Substitutions in a minibinder against a ferric uptake regulation protein

The target is the ferric uptake regulation protein from Bacteria candidate phyla.

Target sequence: MNIKKVDYHSILKLLEEKGISPSFQRIKILEYLLLNRTHPSVEDIYRDLSSEILTLSKTTVYNTLKLFVEKGIVKTIGIEKDFARYDIDTSPHSHFKCIKCGKIYDLKISEENDSNIGEGFKKFYTEKYIYGVCKNCR

Starting binder: GPRRYRLEVPAERTFARFADAERLRERLREFAERQPEDVLVIISLTAYEDPQGRPRFSVRVEVYRLIQ

A model of the two together, with the target as the first chain:
Amino acid sequence: MNIKKVDYHSILKLLEEKGISPSFQRIKILEYLLLNRTHPSVEDIYRDLSSEILTLSKTTVYNTLKLFVEKGIVKTIGIEKDFARYDIDTSPHSHFKCIKCGKIYDLKISEENDSNIGEGFKKFYTEKYIYGVCKNCR
Amino acid sequence: GPRRYRLEVPAERTFARFADAERLRERLREFAERQPEDVLVIISLTAYEDPQGRPRFSVRVEVYRLIQ
């Protein structure tokens, strides 16, 4: 999913293409994700948007992110112990976490072309999580 | 010389709902973080559509051990 320009019309078009009825809060959350490539959590999004959107609740943020995941706009990053992070970039890439120091690295991978999973199947994305010891901790 | 690894475990399970796949992925994350330093764990979540047009979510785990 590629939006090269973050503006109102592009956000509306993306939501429409994915069958999501737009709302002010859905638009603002998607805008946030497009402008902030920091792999935010629900808490991060709520904290940063609550000063702009006085009626925003954590429940609304959570439910919006669930909808976006189900519709393929974002993916969850399950690298942290106690909470999910979210990534608007659904292209294939890897996340490496050092089990010794805890540092997280985002690694680009070659697109795996041949995830030919059978006739009539259609792959949307693969997310990889790698756990090991980083170069600095060896 | 370069580090070499032997694959010890491949396993894969498929789910109809993302939440179920995510639950398994989280359990595998916990497993991965408890492994010793000579173990590398790769967990993959693949989203796809089956031939009937239904969304599916597969979780695969690969466990590698460093060869001395």

Every structure and binding effect described here is a computational prediction, not a measurement.

1. The mutant I42V ranks about level with the starting design. On the binder's second strand, I42 lies against target I130. The smaller valine keeps that hydrophobic contact and also touches target K128, so the extra carbon of isoleucine appears dispensable.

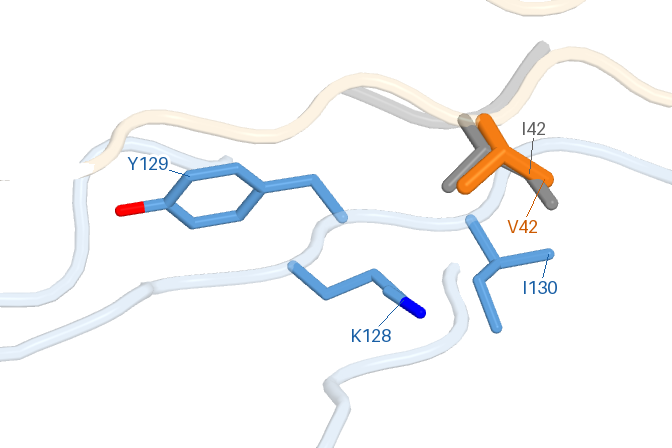
I42V near target K128, Y129 and I130, with the old side chain gray, the new one orange and target residues blue. These views use one predicted model apiece and draw its polar contacts as dashes; some don't hold up in repeat predictions, and the text doesn't count them.

2. With L40K, on the same strand, predicted affinity is essentially unchanged. Leucine and lysine both rest on target I130, probably because lysine's long carbon chain can stand in for a hydrophobic residue.

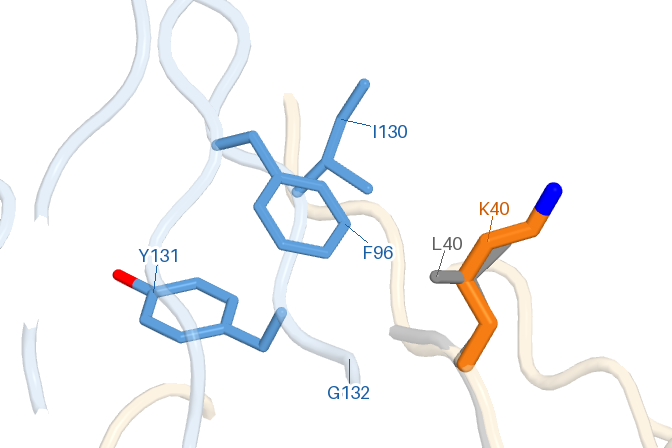
L40K beside target F96, I130, Y131 and G132.

3. E26A, in the binder's first helix, ranks higher and becomes the running best. The glutamate only grazes target K81, and alanine makes no steady contact. Nearby, binder R25 gains a salt bridge to target E127 while giving up target Y129 and a hydrogen bond to the G78 backbone, and binder R29 leaves target K81. The benefit may be indirect: a small, helix-favoring residue could let its neighbors settle differently.

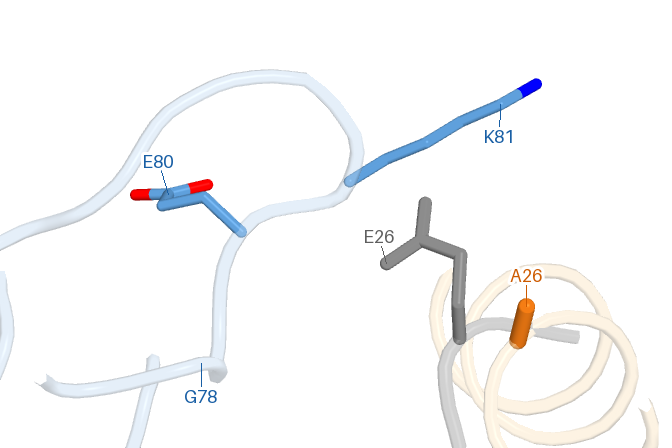
E26A with target G78, E80 and K81.

4. E37Q leaves the modelled interaction about as strong as in the running best. This binder loop residue touches target V133, and glutamine adds contact with target K100. The negative charge seems unnecessary here.

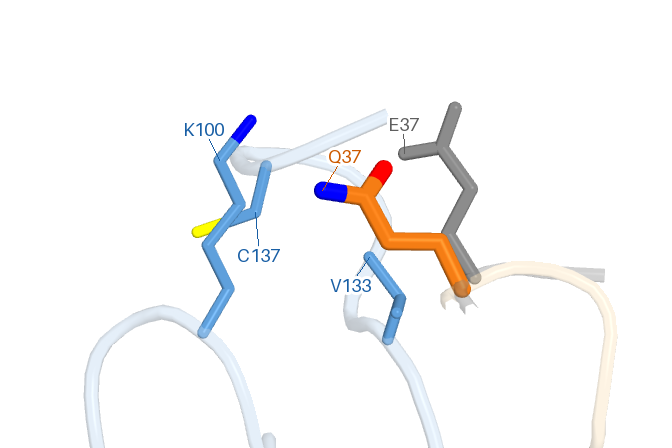
E37Q near target K100, V133 and C137.

5. For A47Y, the ranking hardly moves. Both residues hydrogen-bond, backbone to backbone, with target F124 and Y125 and lie against them. Binder Y48 picks up target K123, and binder E37 picks up target K100, but the added ring finds no new partner.

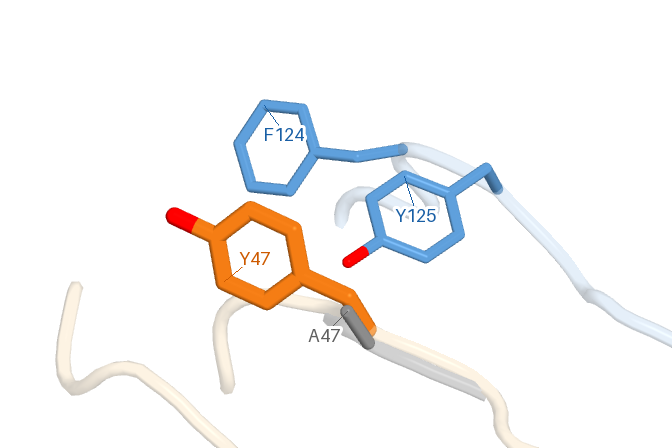
A47Y beside target F124 and Y125.

6. I43M has no clear effect on predicted affinity. This strand residue pairs with the backbone of target Y129 and leans on target Y131. Flexible methionine preserves both interactions and adds packing against Y129, while binder S44 meets target K128.

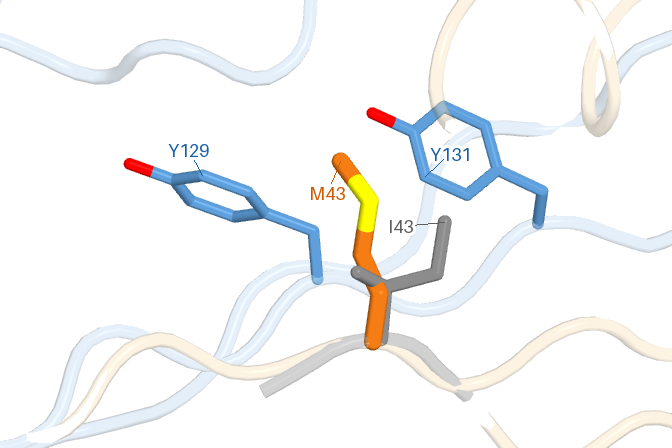
I43M with target Y129 and Y131.

7. E33D ranks alongside the running best. At this helix position, the shorter aspartate keeps the salt bridge to target K97 and is no longer close to the like charge of target E80. Binder E37 gains target K100 and binder R29 loses target Y131, with no net benefit.

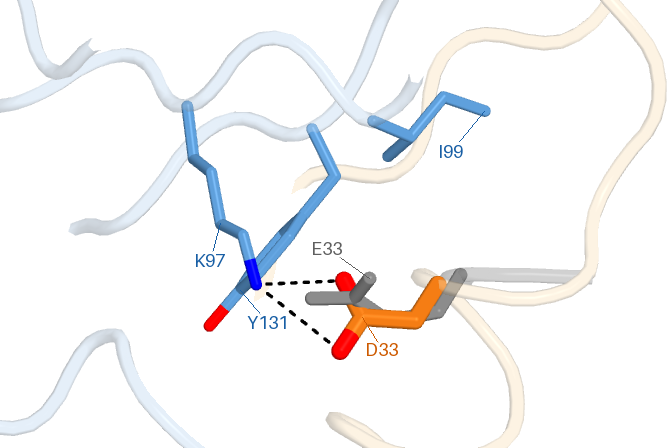
E33D near target K97, I99 and Y131.

8. Predicted affinity holds steady with R3P. In the binder's opening loop, arginine lies against target R138, positive beside positive, whereas proline scarcely reaches it. Relief from repulsion may offset the lost contact, or neither may matter much.

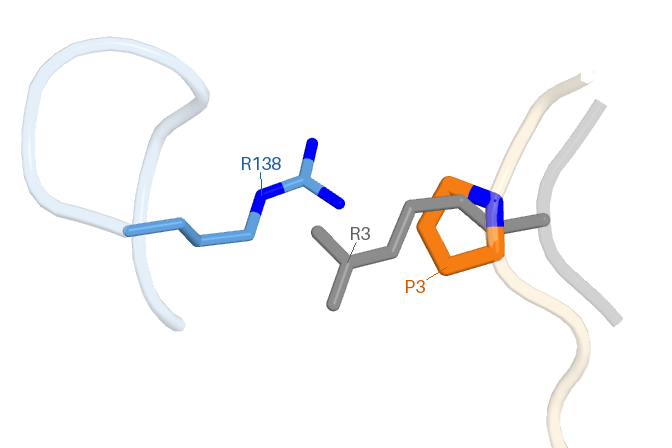
R3P and target R138.

9. With I43Y, predicted affinity decreases. Tyrosine keeps the backbone bond to target Y129, packs against target Y129 and Y131, and adds a hydrogen bond to Y131. Elsewhere, binder F18 and R25 reach target T76, R25 bonds to target Y129, and binder R29 loses its bond to the target G78 backbone. The added contacts do not explain the decline. Since isoleucine and methionine both fit, a rigid, bulky ring may be forcing the neighboring helix into a less favorable position.

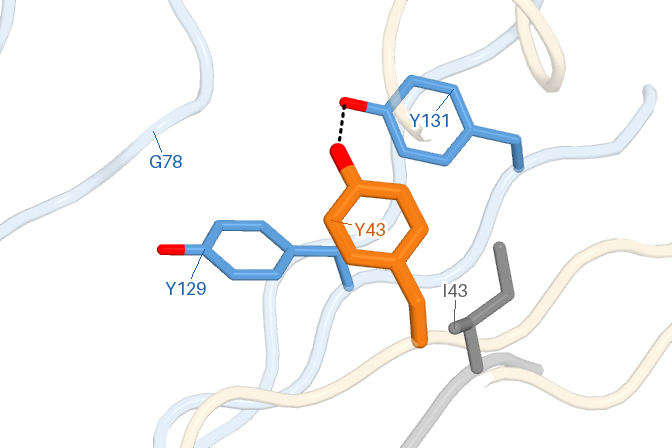
I43Y among target G78, Y129 and Y131.

10. Q35Y is not expected to alter affinity appreciably. Glutamine and tyrosine alike only brush target I99 from this binder loop, which probably lies too far out for a larger side chain to help.

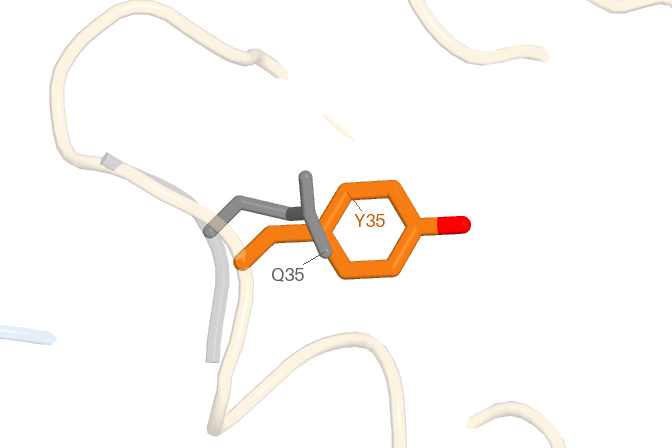
Q35Y, with no target residue close enough to be drawn.

11. The mutant I42Y ranks about the same as the running best. Tyrosine keeps target I130 but loses target K128, which binder S44 now touches, and binder L40 comes off I130. Unlike neighboring position 43, this site accepts a ring, consistent with adjacent side chains pointing to opposite faces of a strand.

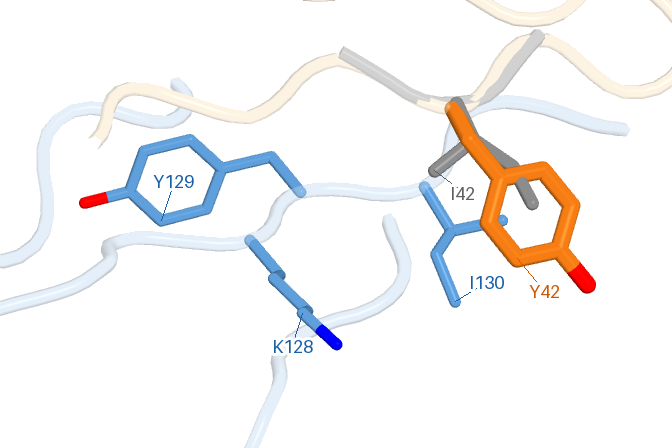
I42Y beside target K128, Y129 and I130.

12. A47G makes little difference to the modelled interaction. Glycine loses the packing against target F124 and Y125 but retains the backbone bonds to them, while binder L45 gains contact with Y125. With glycine, alanine and tyrosine ranking alike, the backbone seems to be what counts here.

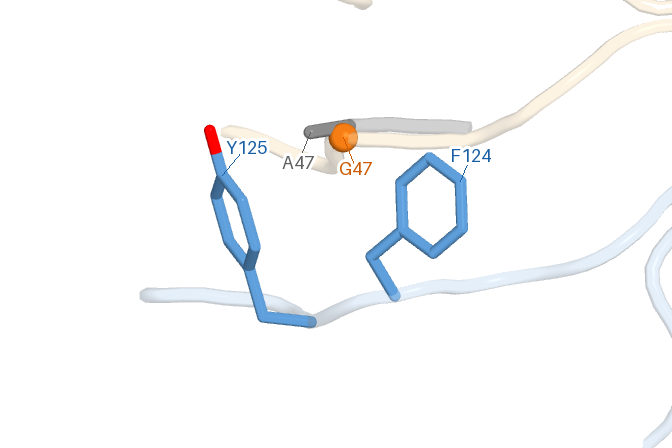
A47G with target F124 and Y125.

13. Predicted affinity stays put with E49Q. Late in the binder strand, both residues pair with the backbone of target K122 and lie against target F124. Neither interaction requires a charge.

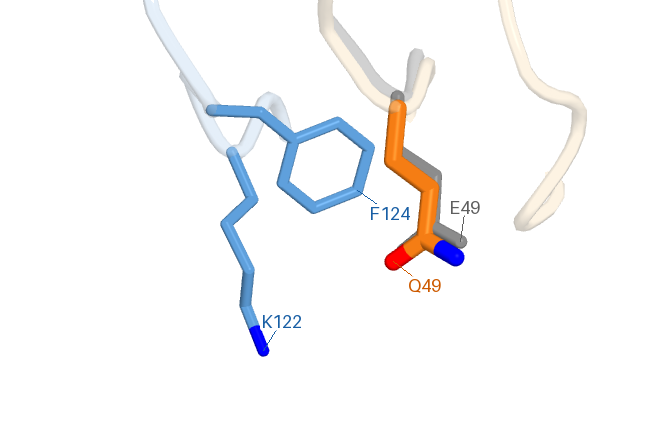
E49Q near target K122 and F124.

14. V41A also leaves the ranking where it is. This strand residue meets the target through backbone hydrogen bonding with Y131, which alanine supplies as well as valine does.

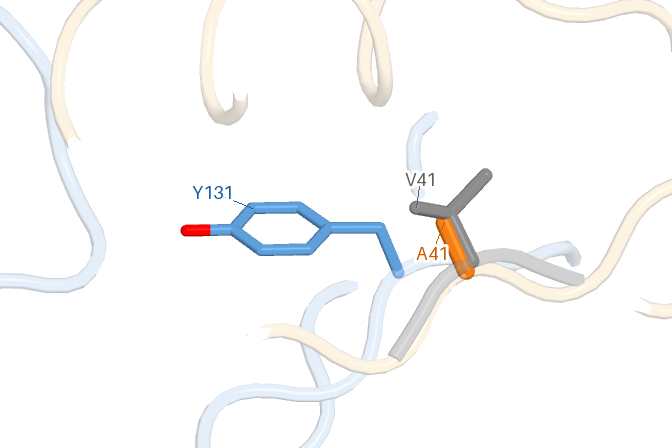
V41A and target Y131.

15. With E49I, the modelled interaction gets neither stronger nor weaker. Isoleucine repeats the backbone pairing with target K122 and the contact with target F124. A hydrophobic residue might seem a better match for phenylalanine, yet acid, amide and hydrocarbon fare alike.

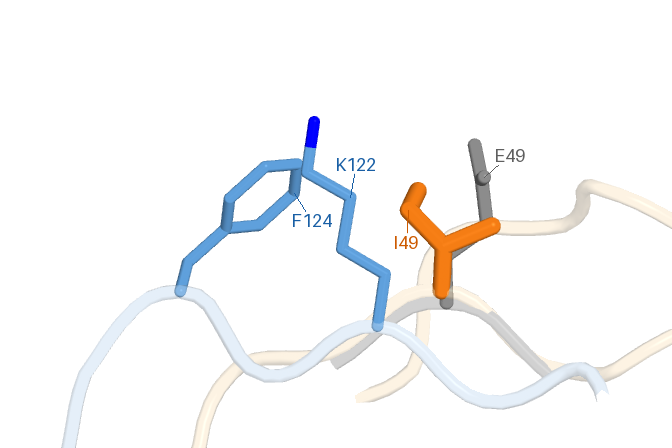
E49I beside target K122 and F124.

16. A32W ranks roughly level with the running best. Alanine sits on target Y131 from the binder helix, but the much larger tryptophan holds no steady contact. Binder E33 switches its salt bridge from target K97 to K81, and binder R25 touches target Y129. These adjustments may compensate for the loss.

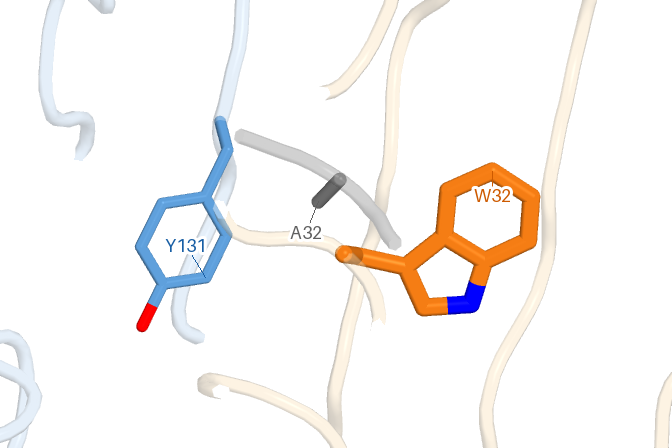
A32W with target Y131.

17. P51Y brings no clear change in predicted affinity. In the loop after the binder strand, proline touches target G120 and F121. Tyrosine keeps both, reaches target E119 and hydrogen-bonds to its backbone. Such a bond at the edge of the interface may gain little over one with water.

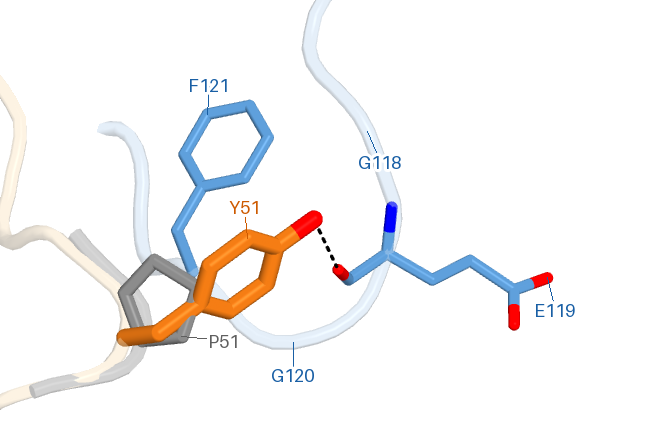
P51Y near target G118, E119, G120 and F121.

18. R29V is expected to enhance affinity, and it joins E26A in the running best. From the binder helix, arginine bonds to the target G78 backbone and lies against target I79 and Y131. Valine keeps Y131 and otherwise packs on target E80 and K81. Binder R25 now gives up its salt bridge to target E127, settles against target G78 and hydrogen-bonds to the backbones of G78 and E80. A plausible reading is that compact valine fits this surface and leaves the loop's backbone to R25.

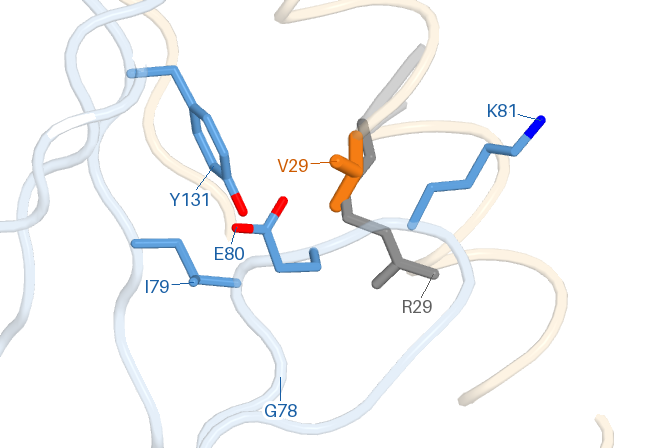
R29V among target G78, I79, E80, K81 and Y131.

19. For E37K, predicted affinity is about that of the running best. In this background, the binder's glutamate forms a salt bridge with target K100 and packs on it and on target V133. Lysine loses K100 and only skims V133. The charge reversal costs so little that this bridge is probably a minor contributor.

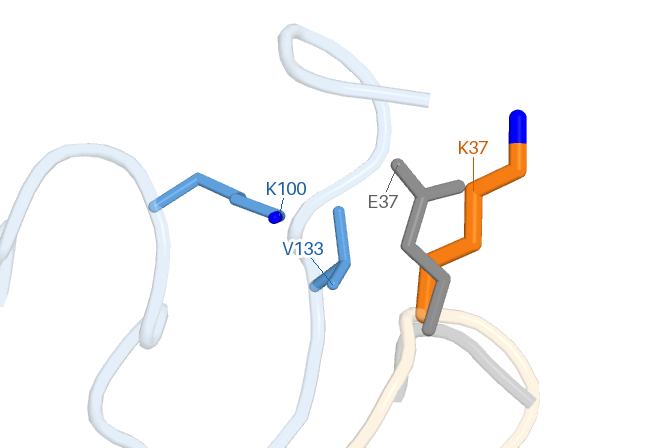
E37K with target K100 and V133.

The best design overall is E26A+R29V, which ranks far higher than the start and has a confidently predicted interface.

Final binder: GPRRYRLEVPAERTFARFADAERLRARLVEFAERQPEDVLVIISLTAYEDPQGRPRFSVRVEVYRLIQ

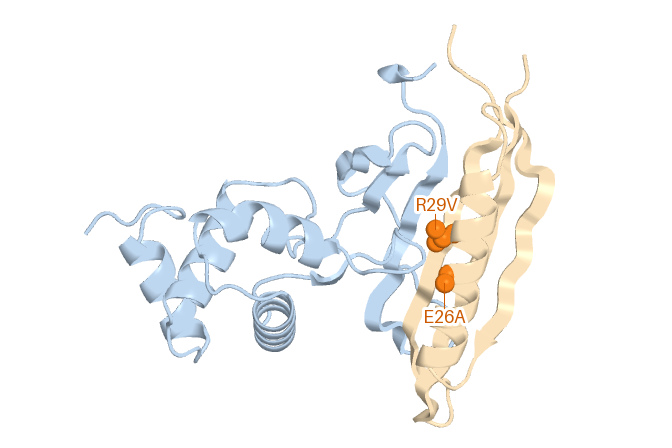
The final complex, with the target pale blue, the binder pale orange and the side chains that differ from the start as orange spheres.

The predictions favor a binder that lays a strand along target K122 to Y131, pairing through the backbones of binder positions 41, 43, 45, 47 and 49. Side chains at 41, 47 and 49 can vary, as can those at 40 and 42 over target I130. Position 43 is more selective: isoleucine or methionine suits the surface at target Y131, whereas tyrosine is best avoided. Binder T46 bonding to target T126, and Y48 resting on target I117 and F121, complete the strand's contacts, though their importance is untested.

The predicted gains come from the helix facing target G78 to K81. Here the models favor small, nonpolar side chains over long, charged ones: alanine at 26, which touches target K81 in the final design, and valine at 29, against target E80, K81 and Y131. Beside them, binder R25 holds the target loop's backbone, and binder E30 and E33 form salt bridges with target K81 and K97. Adding aromatic bulk or changing charges in the binder's outlying loops brings no predicted advantage.